# Reshaping a minibinder for Clot

Our target is the thioredoxin-like protein Clot, from Pentapetalae.

Target sequence: MTLKVFTSTVSNFDSVFEKFRSEIPQHKANLILFLADNDPSTSLSWCPDCVRAEPVIYKKLEASPNEIALLKAYVGDRPTWRNPHHPWRVDPKFKLTGVPTLIRWENDAVKGRLEDHEAHIEKKIEALVADK

Starting binder: QYVDTSGMSPSVRRRFLTVRRMLISIRRYMRNAKAKDEGRDNFFRNLQAHFLRAGRAFDEAKLIMIQEDLEDFIKRFNQYLAEAAAAQ

The predicted pose of the binder on its target:
Amino acid sequence: MTLKVFTSTVSNFDSVFEKFRSEIPQHKANLILFLADNDPSTSLSWCPDCVRAEPVIYKKLEASPNEIALLKAYVGDRPTWRNPHHPWRVDPKFKLTGVPTLIRWENDAVKGRLEDHEAHIEKKIEALVADK
Amino acid sequence: QYVDTSGMSPSVRRRFLTVRRMLISIRRYMRNAKAKDEGRDNFFRNLQAHFLRAGRAFDEAKLIMIQEDLEDFIKRFNQYLAEAAAAQ
Repeated sequence: MTLKVFTSTVSNFDSVFEKFRSEIPQHKANLILFLADNDPSTSLSWCPDCVRAEPVIYKKLEASPNEIALLKAYVGDRPTWRNPHHPWRVDPKFKLTGVPTLIRWENDAVKGRLEDHEAHIEKKIEALVADK
Repeated sequence: QYVDTSGMSPSVRRRFLTVRRMLISIRRYMRNAKAKDEGRDNFFRNLQAHFLRAGRAFDEAKLIMIQEDLEDFIKRFNQYLAEAAAAQ
């Protein structure tokens, strides 16, 4: 059981991302999960796809025999995400189009990616982690 | 671009057709707009892709969310057009 989790918002992402990057050699797989923030009125993510995907992702990563790092990056509340110029939508590293998005980060680039409609699919999560 | 609506419940079909009409109308206005904005254009293209997927999945909850996002997008777009016209 060797899942290390980093957590960031838009405002502190640069510092958390640098810490995540510094620990890359310690892990067999290094993943970034972009998620919608919890809606205060329901205490659940405002994005139903994130509600569905997050527990499945944890299940598969925690079951891995390898050391895995996961950076959970929260995009903000729904109005923040609706901005066409949201920092992670325009960032050339990510060019985010939806949440959840699960990325395999390797060699300082996106190695593989699951979009919002597929990030809950166990076989795809397994393949993303195993992809070398 | 085609989504077969024959398997949809009445409420899902009504929602799907409503969102489709909104997307067609917005695309027409965007095609006629003089100012270019890559972020706005990409955002609209992504919403259209999400719409088609939600329609194929008969996902009314997702279609409702997309409609809300389009309503917000229309407000932002109309503000932009009014500001651009005033600057002329």

Every structure and outcome we discuss comes from computation, and none has been measured.

## Step 1: Positions 53 and 62

We begin with R53->A + K62->F. Both binder residues form salt bridges with target D116, while R53 also hydrogen-bonds to target H117 and K62 pairs with target D49.

Predicted binding is far worse than that of the starting design, our incumbent. No reliable complex emerges, plausibly because the target's acidic patch loses its positive partners.

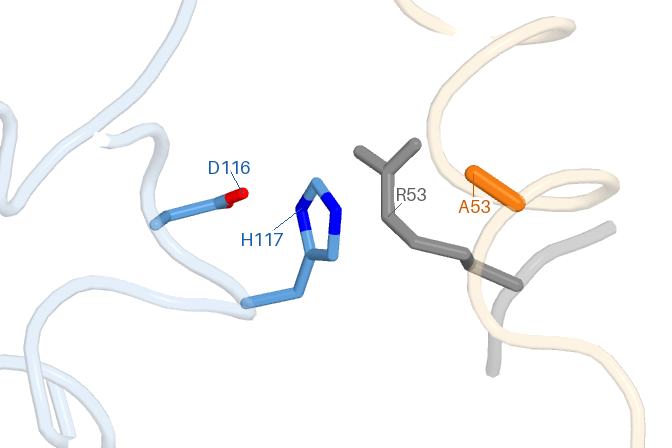
R53->A overlaid on the earlier pose near target D116 and H117, with the old side chain gray, the new one orange and target residues blue. These views use one predicted model apiece and draw its polar contacts as dashes; the description keeps to bonds found in a majority of the models.

## Step 2: Positions 37 and 50

Next comes D37->H + H50->Y. In a binder loop, D37 hydrogen-bonds to target H85; on helix 2, H50 does the same with target D116.

For this variant, modelled affinity declines sharply, and the binder's placement is uncertain. Disturbing either hydrogen bond could be responsible.

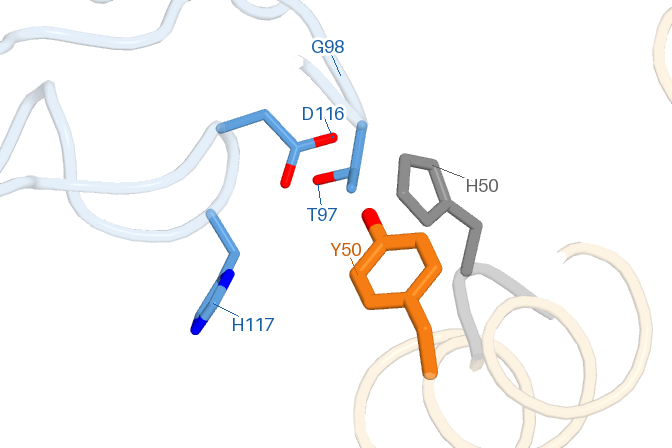
H50->Y overlaid on the earlier pose, near target T97, D116 and H117.

## Step 3: Positions 53 and 72

Now consider R53->K + D72->R. R53 reaches target D116 and H117, while D72, on binder helix 3, rests against target R82.

Affinity is estimated to be far lower than the incumbent's, with no trustworthy pose. Lysine preserves the charge at 53, so one suspect is the new arginine facing target R82, though both replacements may contribute.

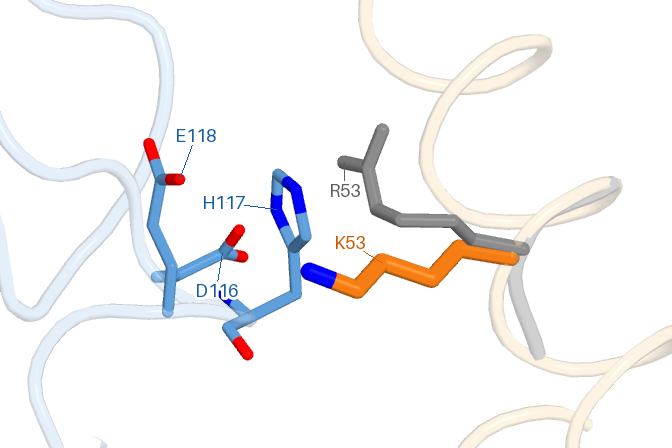
R53->K overlaid on the earlier pose, near target D116, H117 and E118.

## Step 4: Positions 65 and 72

M65->V + D72->K alters helix 3. M65 lies against target P48 and has a backbone hydrogen bond with target R78; D72 touches target R82.

Binding after these replacements is predicted to be much worse than the incumbent's. The interface is unresolved, but valine is short and less comfortable in a helix, and lysine may repel target R82.

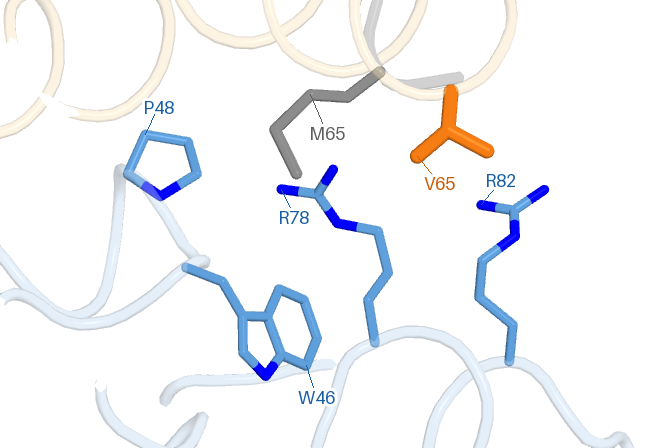
M65->V beside target W46, P48, R78 and R82.

## Step 5: Positions 43 and 68

What about F43->W + E68->W? Binder F43 nestles against target R82, P84 and R89, and E68 forms a salt bridge with target R78.

Computed affinity falls steeply, leaving no dependable pose. Tryptophan cannot supply the salt bridge at 68, and it may be too bulky at 43.

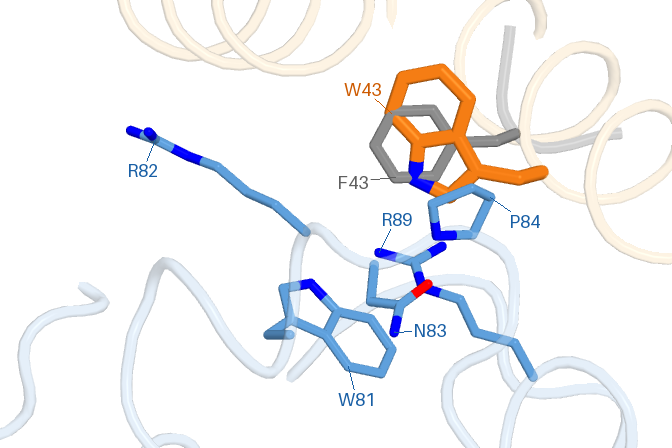
F43->W among target R82, P84 and R89.

## Step 6: Positions 53 and 76

Here we have R53->Q + R76->Y. R53 engages target D116 and H117, whereas R76, on helix 3, only grazes target P79, R82 and N83.

Affinity is estimated to be lower than the incumbent's. Q53 still touches target H117, but the salt bridge and hydrogen bond disappear. Y76 meets target P84 and hydrogen-bonds to target H85, and binder D69 and D72 engage target R82 further. The losses at 53 may outweigh these gains.

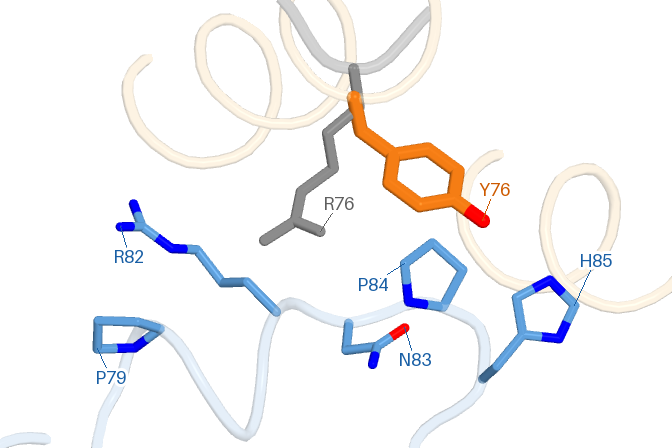
R76->Y near target P79, R82, P84 and H85.

## Step 7: Positions 39 and 50

On helix 2, take G39->I + H50->L. G39 just brushes target P84 and H85, and H50 hydrogen-bonds to target D116.

Predicted binding is far worse than the incumbent's, and we have no credible contacts to inspect. Leucine's side chain cannot hydrogen-bond, and isoleucine may crowd the target's loop.

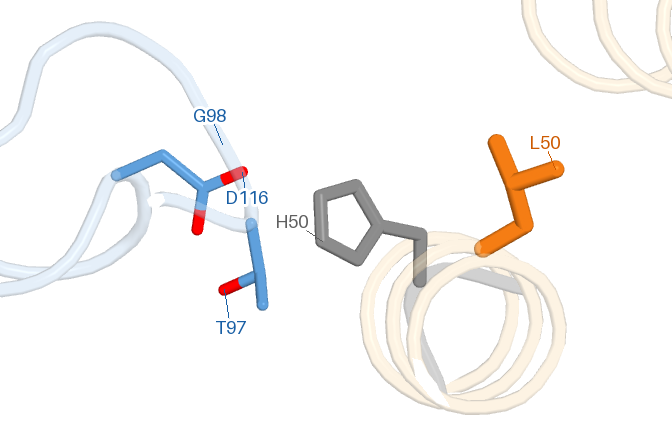
H50->L beside target T97, G98 and D116.

## Step 8: Positions 50 and 53

H50->F + R53->L changes neighbouring turns of that helix. Both original residues bond with target D116, and R53 also with target H117.

Expected affinity drops heavily, and the binder finds no clear position. Hydrophobic side chains probably leave this polar part of the target without bonding partners.

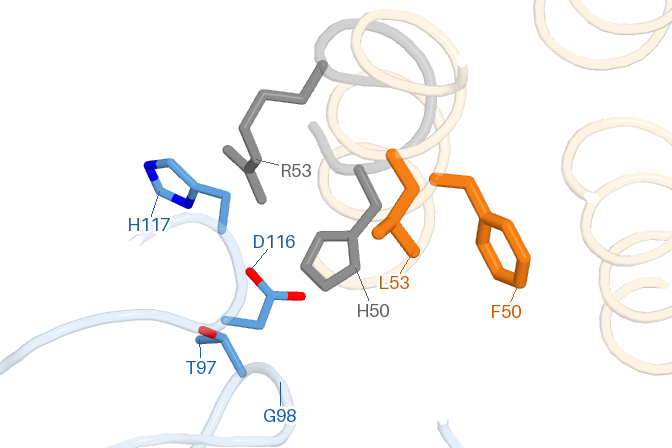
H50->F + R53->L overlaid on the earlier pose, near target T97, D116 and H117.

## Step 9: Positions 69 and 72

We return to helix 3 with D69->E + D72->W. D69 forms salt bridges with target R78 and R82, and D72 leans on the latter.

Affinity is estimated to be well below the incumbent's, a large loss with no reliable pose. Glutamate's extra length may misplace the charge, or tryptophan may fit poorly where a small acid sits.

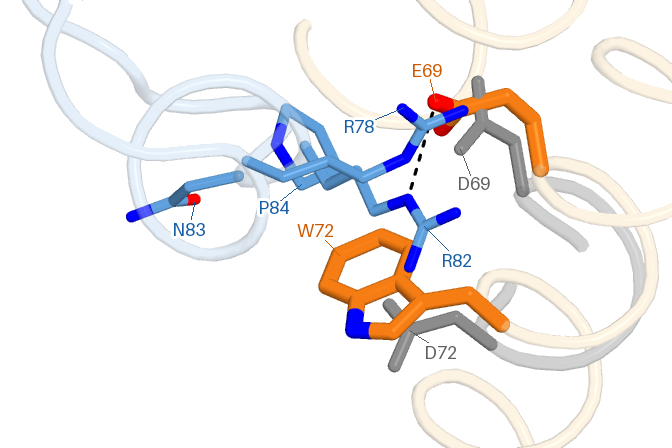
D69->E + D72->W beside target R78 and R82.

## Step 10: Positions 50 and 76

Now we pair H50->Y + R76->S. H50 hydrogen-bonds to target D116, while R76 skims target P79, R82 and N83.

Modelled binding is worse than the incumbent's. Y50 touches and hydrogen-bonds to target D116 and H117, while S76 has no lasting contact. Binder R53 trades target H117 for E115, and binder F43 leaves target R82. Tyrosine may shift the interface unfavourably, though we cannot separate its effect from serine's.

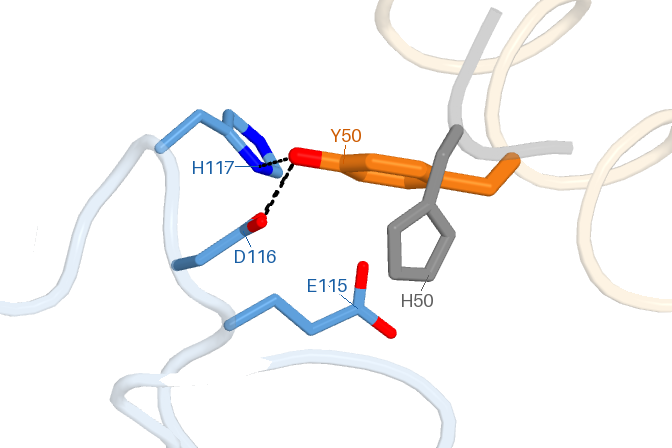
H50->Y near target E115, D116 and H117, with the old binder overlaid on the new pose.

## Step 11: Positions 46 and 50

Next is N46->Y + H50->N. On helix 2, N46 sits against target T97, a turn from H50 and its bond to target D116.

For this variant, predicted affinity declines greatly, and the complex is poorly defined. Tyrosine may overfill the space at 46, and asparagine may lack histidine's reach.

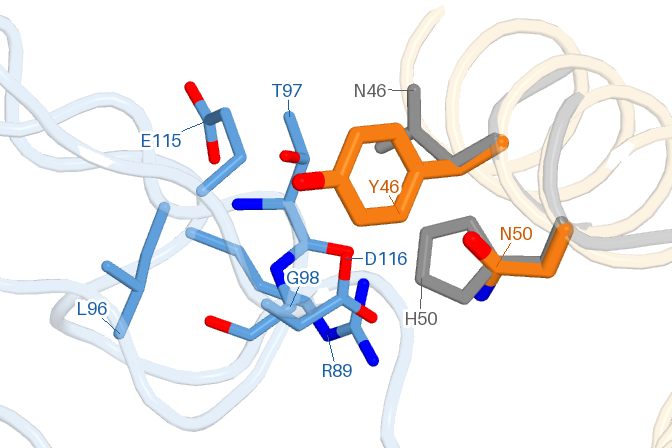
N46->Y + H50->N overlaid on the earlier pose, near target R89, T97 and D116.

## Step 12: Positions 46 and 65

Consider N46->D + M65->E. N46 touches target T97; M65 touches target P48 and shares a backbone hydrogen bond with target R78.

Affinity is estimated to be higher than the incumbent's, so we carry both replacements forward. D46 stays against target T97, and E65 keeps the backbone bond but leaves target P48. Binder R76 settles against target R82, while H50 loses its bond to target D116. Added negative charge may suit this arginine-rich surface, although neither replacement is tested alone.

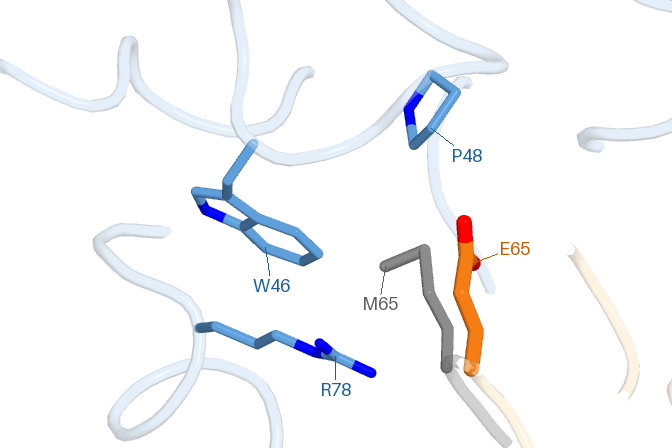
M65->E beside target W46, P48 and R78.

## Step 13: Positions 53 and 69

To this new incumbent we apply R53->L + D69->W. R53 bonds with target D116 and H117, and D69 pairs with target R78 and R82.

Computed binding is far worse than the incumbent's, without a convincing pose. Neither new side chain carries a charge, so lost polar interactions on both helices are a likely cause.

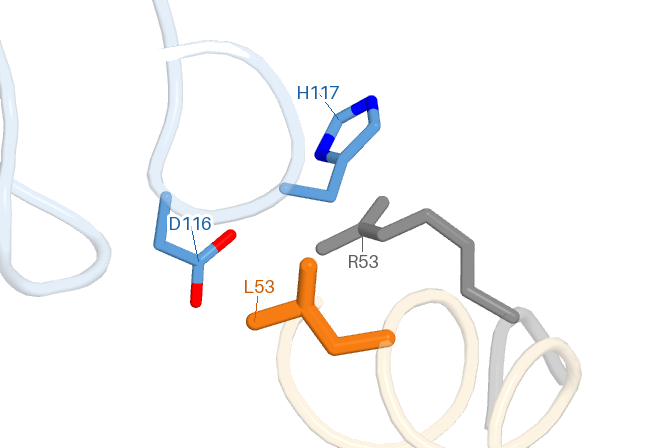
R53->L overlaid on the earlier pose, near target D116 and H117.

## Step 14: Positions 37 and 39

D37->Y + G39->S takes us to the start of helix 2. D37 hydrogen-bonds to target H85, and G39 lightly meets target P84 and H85.

Predicted affinity falls sharply, and the docking is uncertain. The aspartate's bond may matter, or larger residues may not fit at this corner.

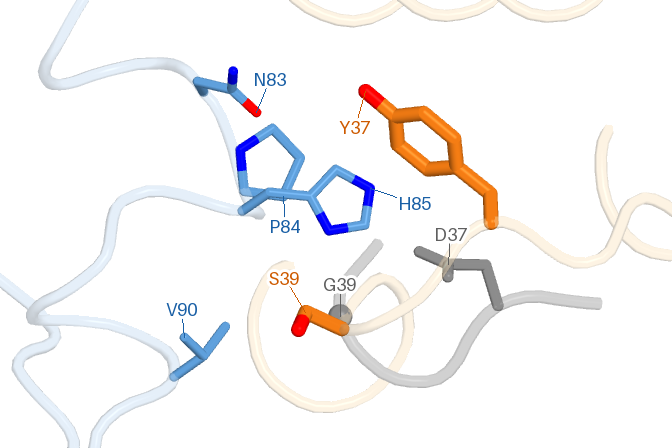
D37->Y + G39->S near target N83, P84, H85 and V90.

## Step 15: Positions 68 and 69

What happens with E68->D + D69->N? Both binder acids form salt bridges with target R78, and D69 also with target R82.

Affinity is estimated to be much lower than the incumbent's, and no firm arrangement appears. Shortening one acid and neutralizing its neighbour probably weakens the pairing with those arginines.

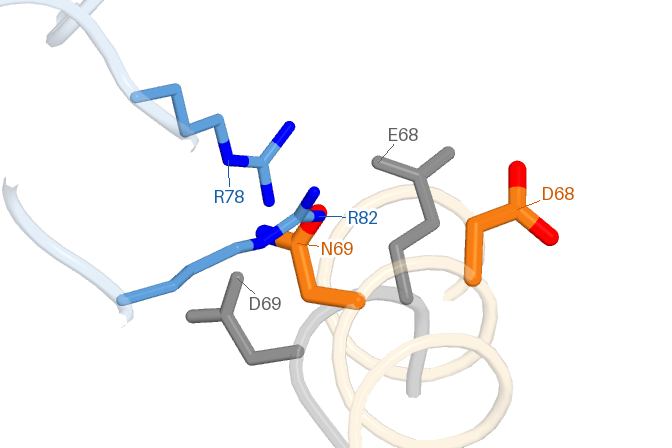
E68->D + D69->N overlaid on the earlier pose, beside target R78 and R82.

## Step 16: Positions 43 and 76

Take F43->Y + R76->E. F43 rests on target R82, P84 and R89. In this incumbent, R76 touches target R82 and hydrogen-bonds to the backbone of target P79.

Binding is predicted to be far worse than the incumbent's. Y43 preserves the ring's contacts, but E76 hardly reaches target R82. Binder E65 and E68 lose bonds to target R78, and H50 switches from target T97 to D116. With the packing at 43 intact, suspicion falls on the glutamate.

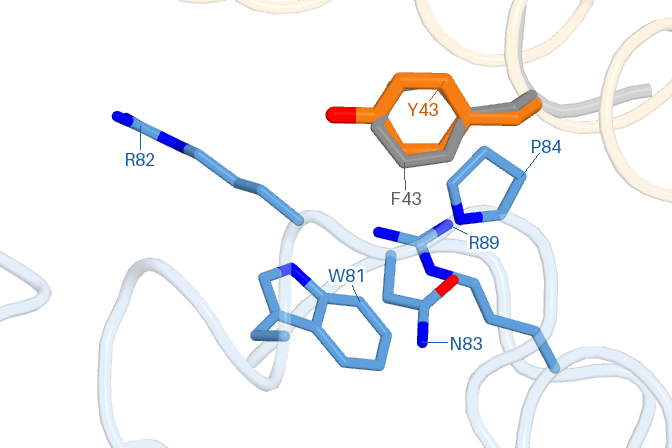
F43->Y among target R82, P84 and R89.

## Step 17: Positions 40 and 43

Now take R40->F + F43->Y. On helix 2, R40 lies against target P84 and hydrogen-bonds to target H85; F43 meets target R82, P84 and R89.

Modelled affinity improves, and this variant becomes the incumbent. F40 keeps the proline contact without the hydrogen bond, and Y43 retains its packing. Binder D46 gains a salt bridge with target R89, although E65 loses its backbone bond and E68 its salt bridge with target R78. Aromatic rings sit well on proline, which may help. Tyrosine's presence here also points to position 76 as the previous step's problem.

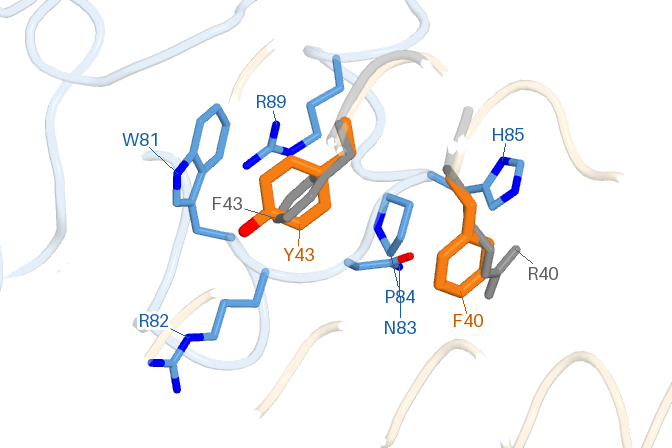
R40->F + F43->Y near target R82, P84, H85 and R89.

## Step 18: Positions 62 and 72

Next comes K62->R + D72->F. Here K62 forms a salt bridge with target D49, and D72 rests against target R82.

Affinity is estimated to be far lower than the incumbent's. Both new residues keep those contacts, so the local picture explains little. Elsewhere, despite some added packing, binder D69 loses its bridge to target R78 and R53 its hydrogen bond to target H117, suggesting an indirect cost.

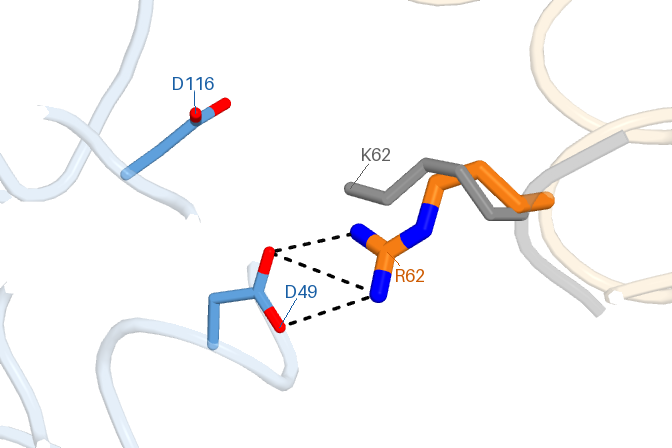
K62->R beside target D49 and D116.

## Step 19: Positions 53 and 65

Consider R53->N + E65->M. In this incumbent, R53 touches and hydrogen-bonds to target H117, and E65 forms a salt bridge with target R78.

Predicted binding is better than the incumbent's, and both replacements stay. N53 preserves the histidine contacts. The restored M65 lies against target W46 and P48 and regains the backbone bond with target R78. Binder E68 again pairs with that arginine, and H50 with target D116. Together these gains may outweigh binder D59 approaching the like-charged target D49.

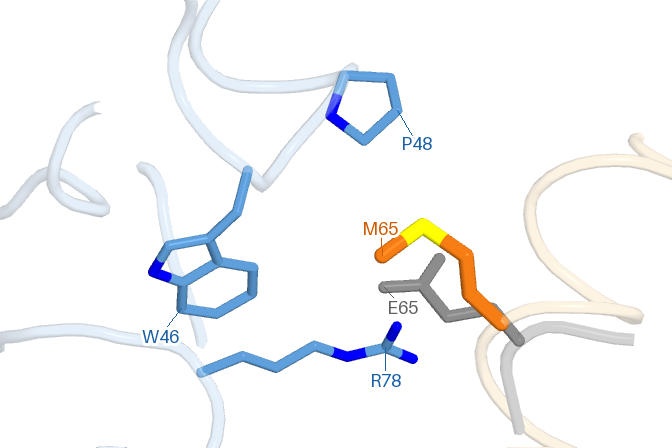
E65->M beside target W46, P48 and R78.

## What the target asks for

Our best design carries R40->F + F43->Y + N46->D + R53->N, with methionine back at 65. It is predicted to bind far better than the start, through a confidently modelled interface.

Final binder: QYVDTSGMSPSVRRRFLTVRRMLISIRRYMRNAKAKDEGFDNYFRDLQAHFLNAGRAFDEAKLIMIQEDLEDFIKRFNQYLAEAAAAQ

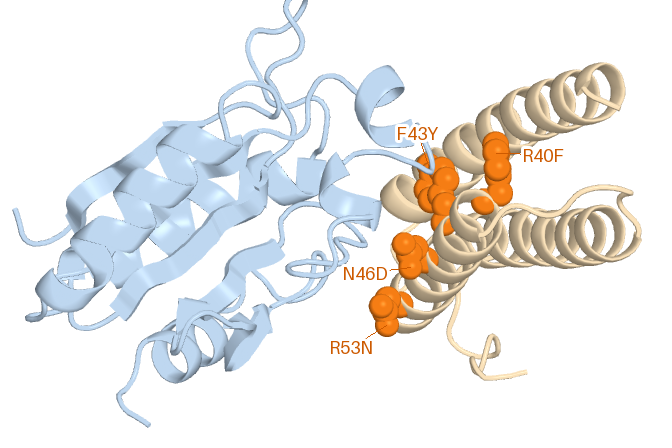
The final complex, with the target pale blue, the binder pale orange and side chains that differ from the start as orange spheres.

On binder helix 3, the predictions favor acids at 68, 69 and 72 facing target R78 and R82. Around them, they favor lysine at 62 for target D49 and D116, methionine at 65 for target W46 and P48, and arginine at 76 for target P79 and R82.

On helix 2 and its preceding loop, they favor aspartates at 37 and 46 for target H85 and R89, and single aromatic rings at 40 and 43 around target P84. Histidine at 50 and asparagine at 53 supply hydrogen bonds to target D116 and H117, so 53 need not be charged in this setting.

They disfavor hydrophobic residues at 50 and 53, positive or bulky ones at 72, and even modest changes to the 68 and 69 pair. Since every step changes two residues, each single-position preference remains an inference.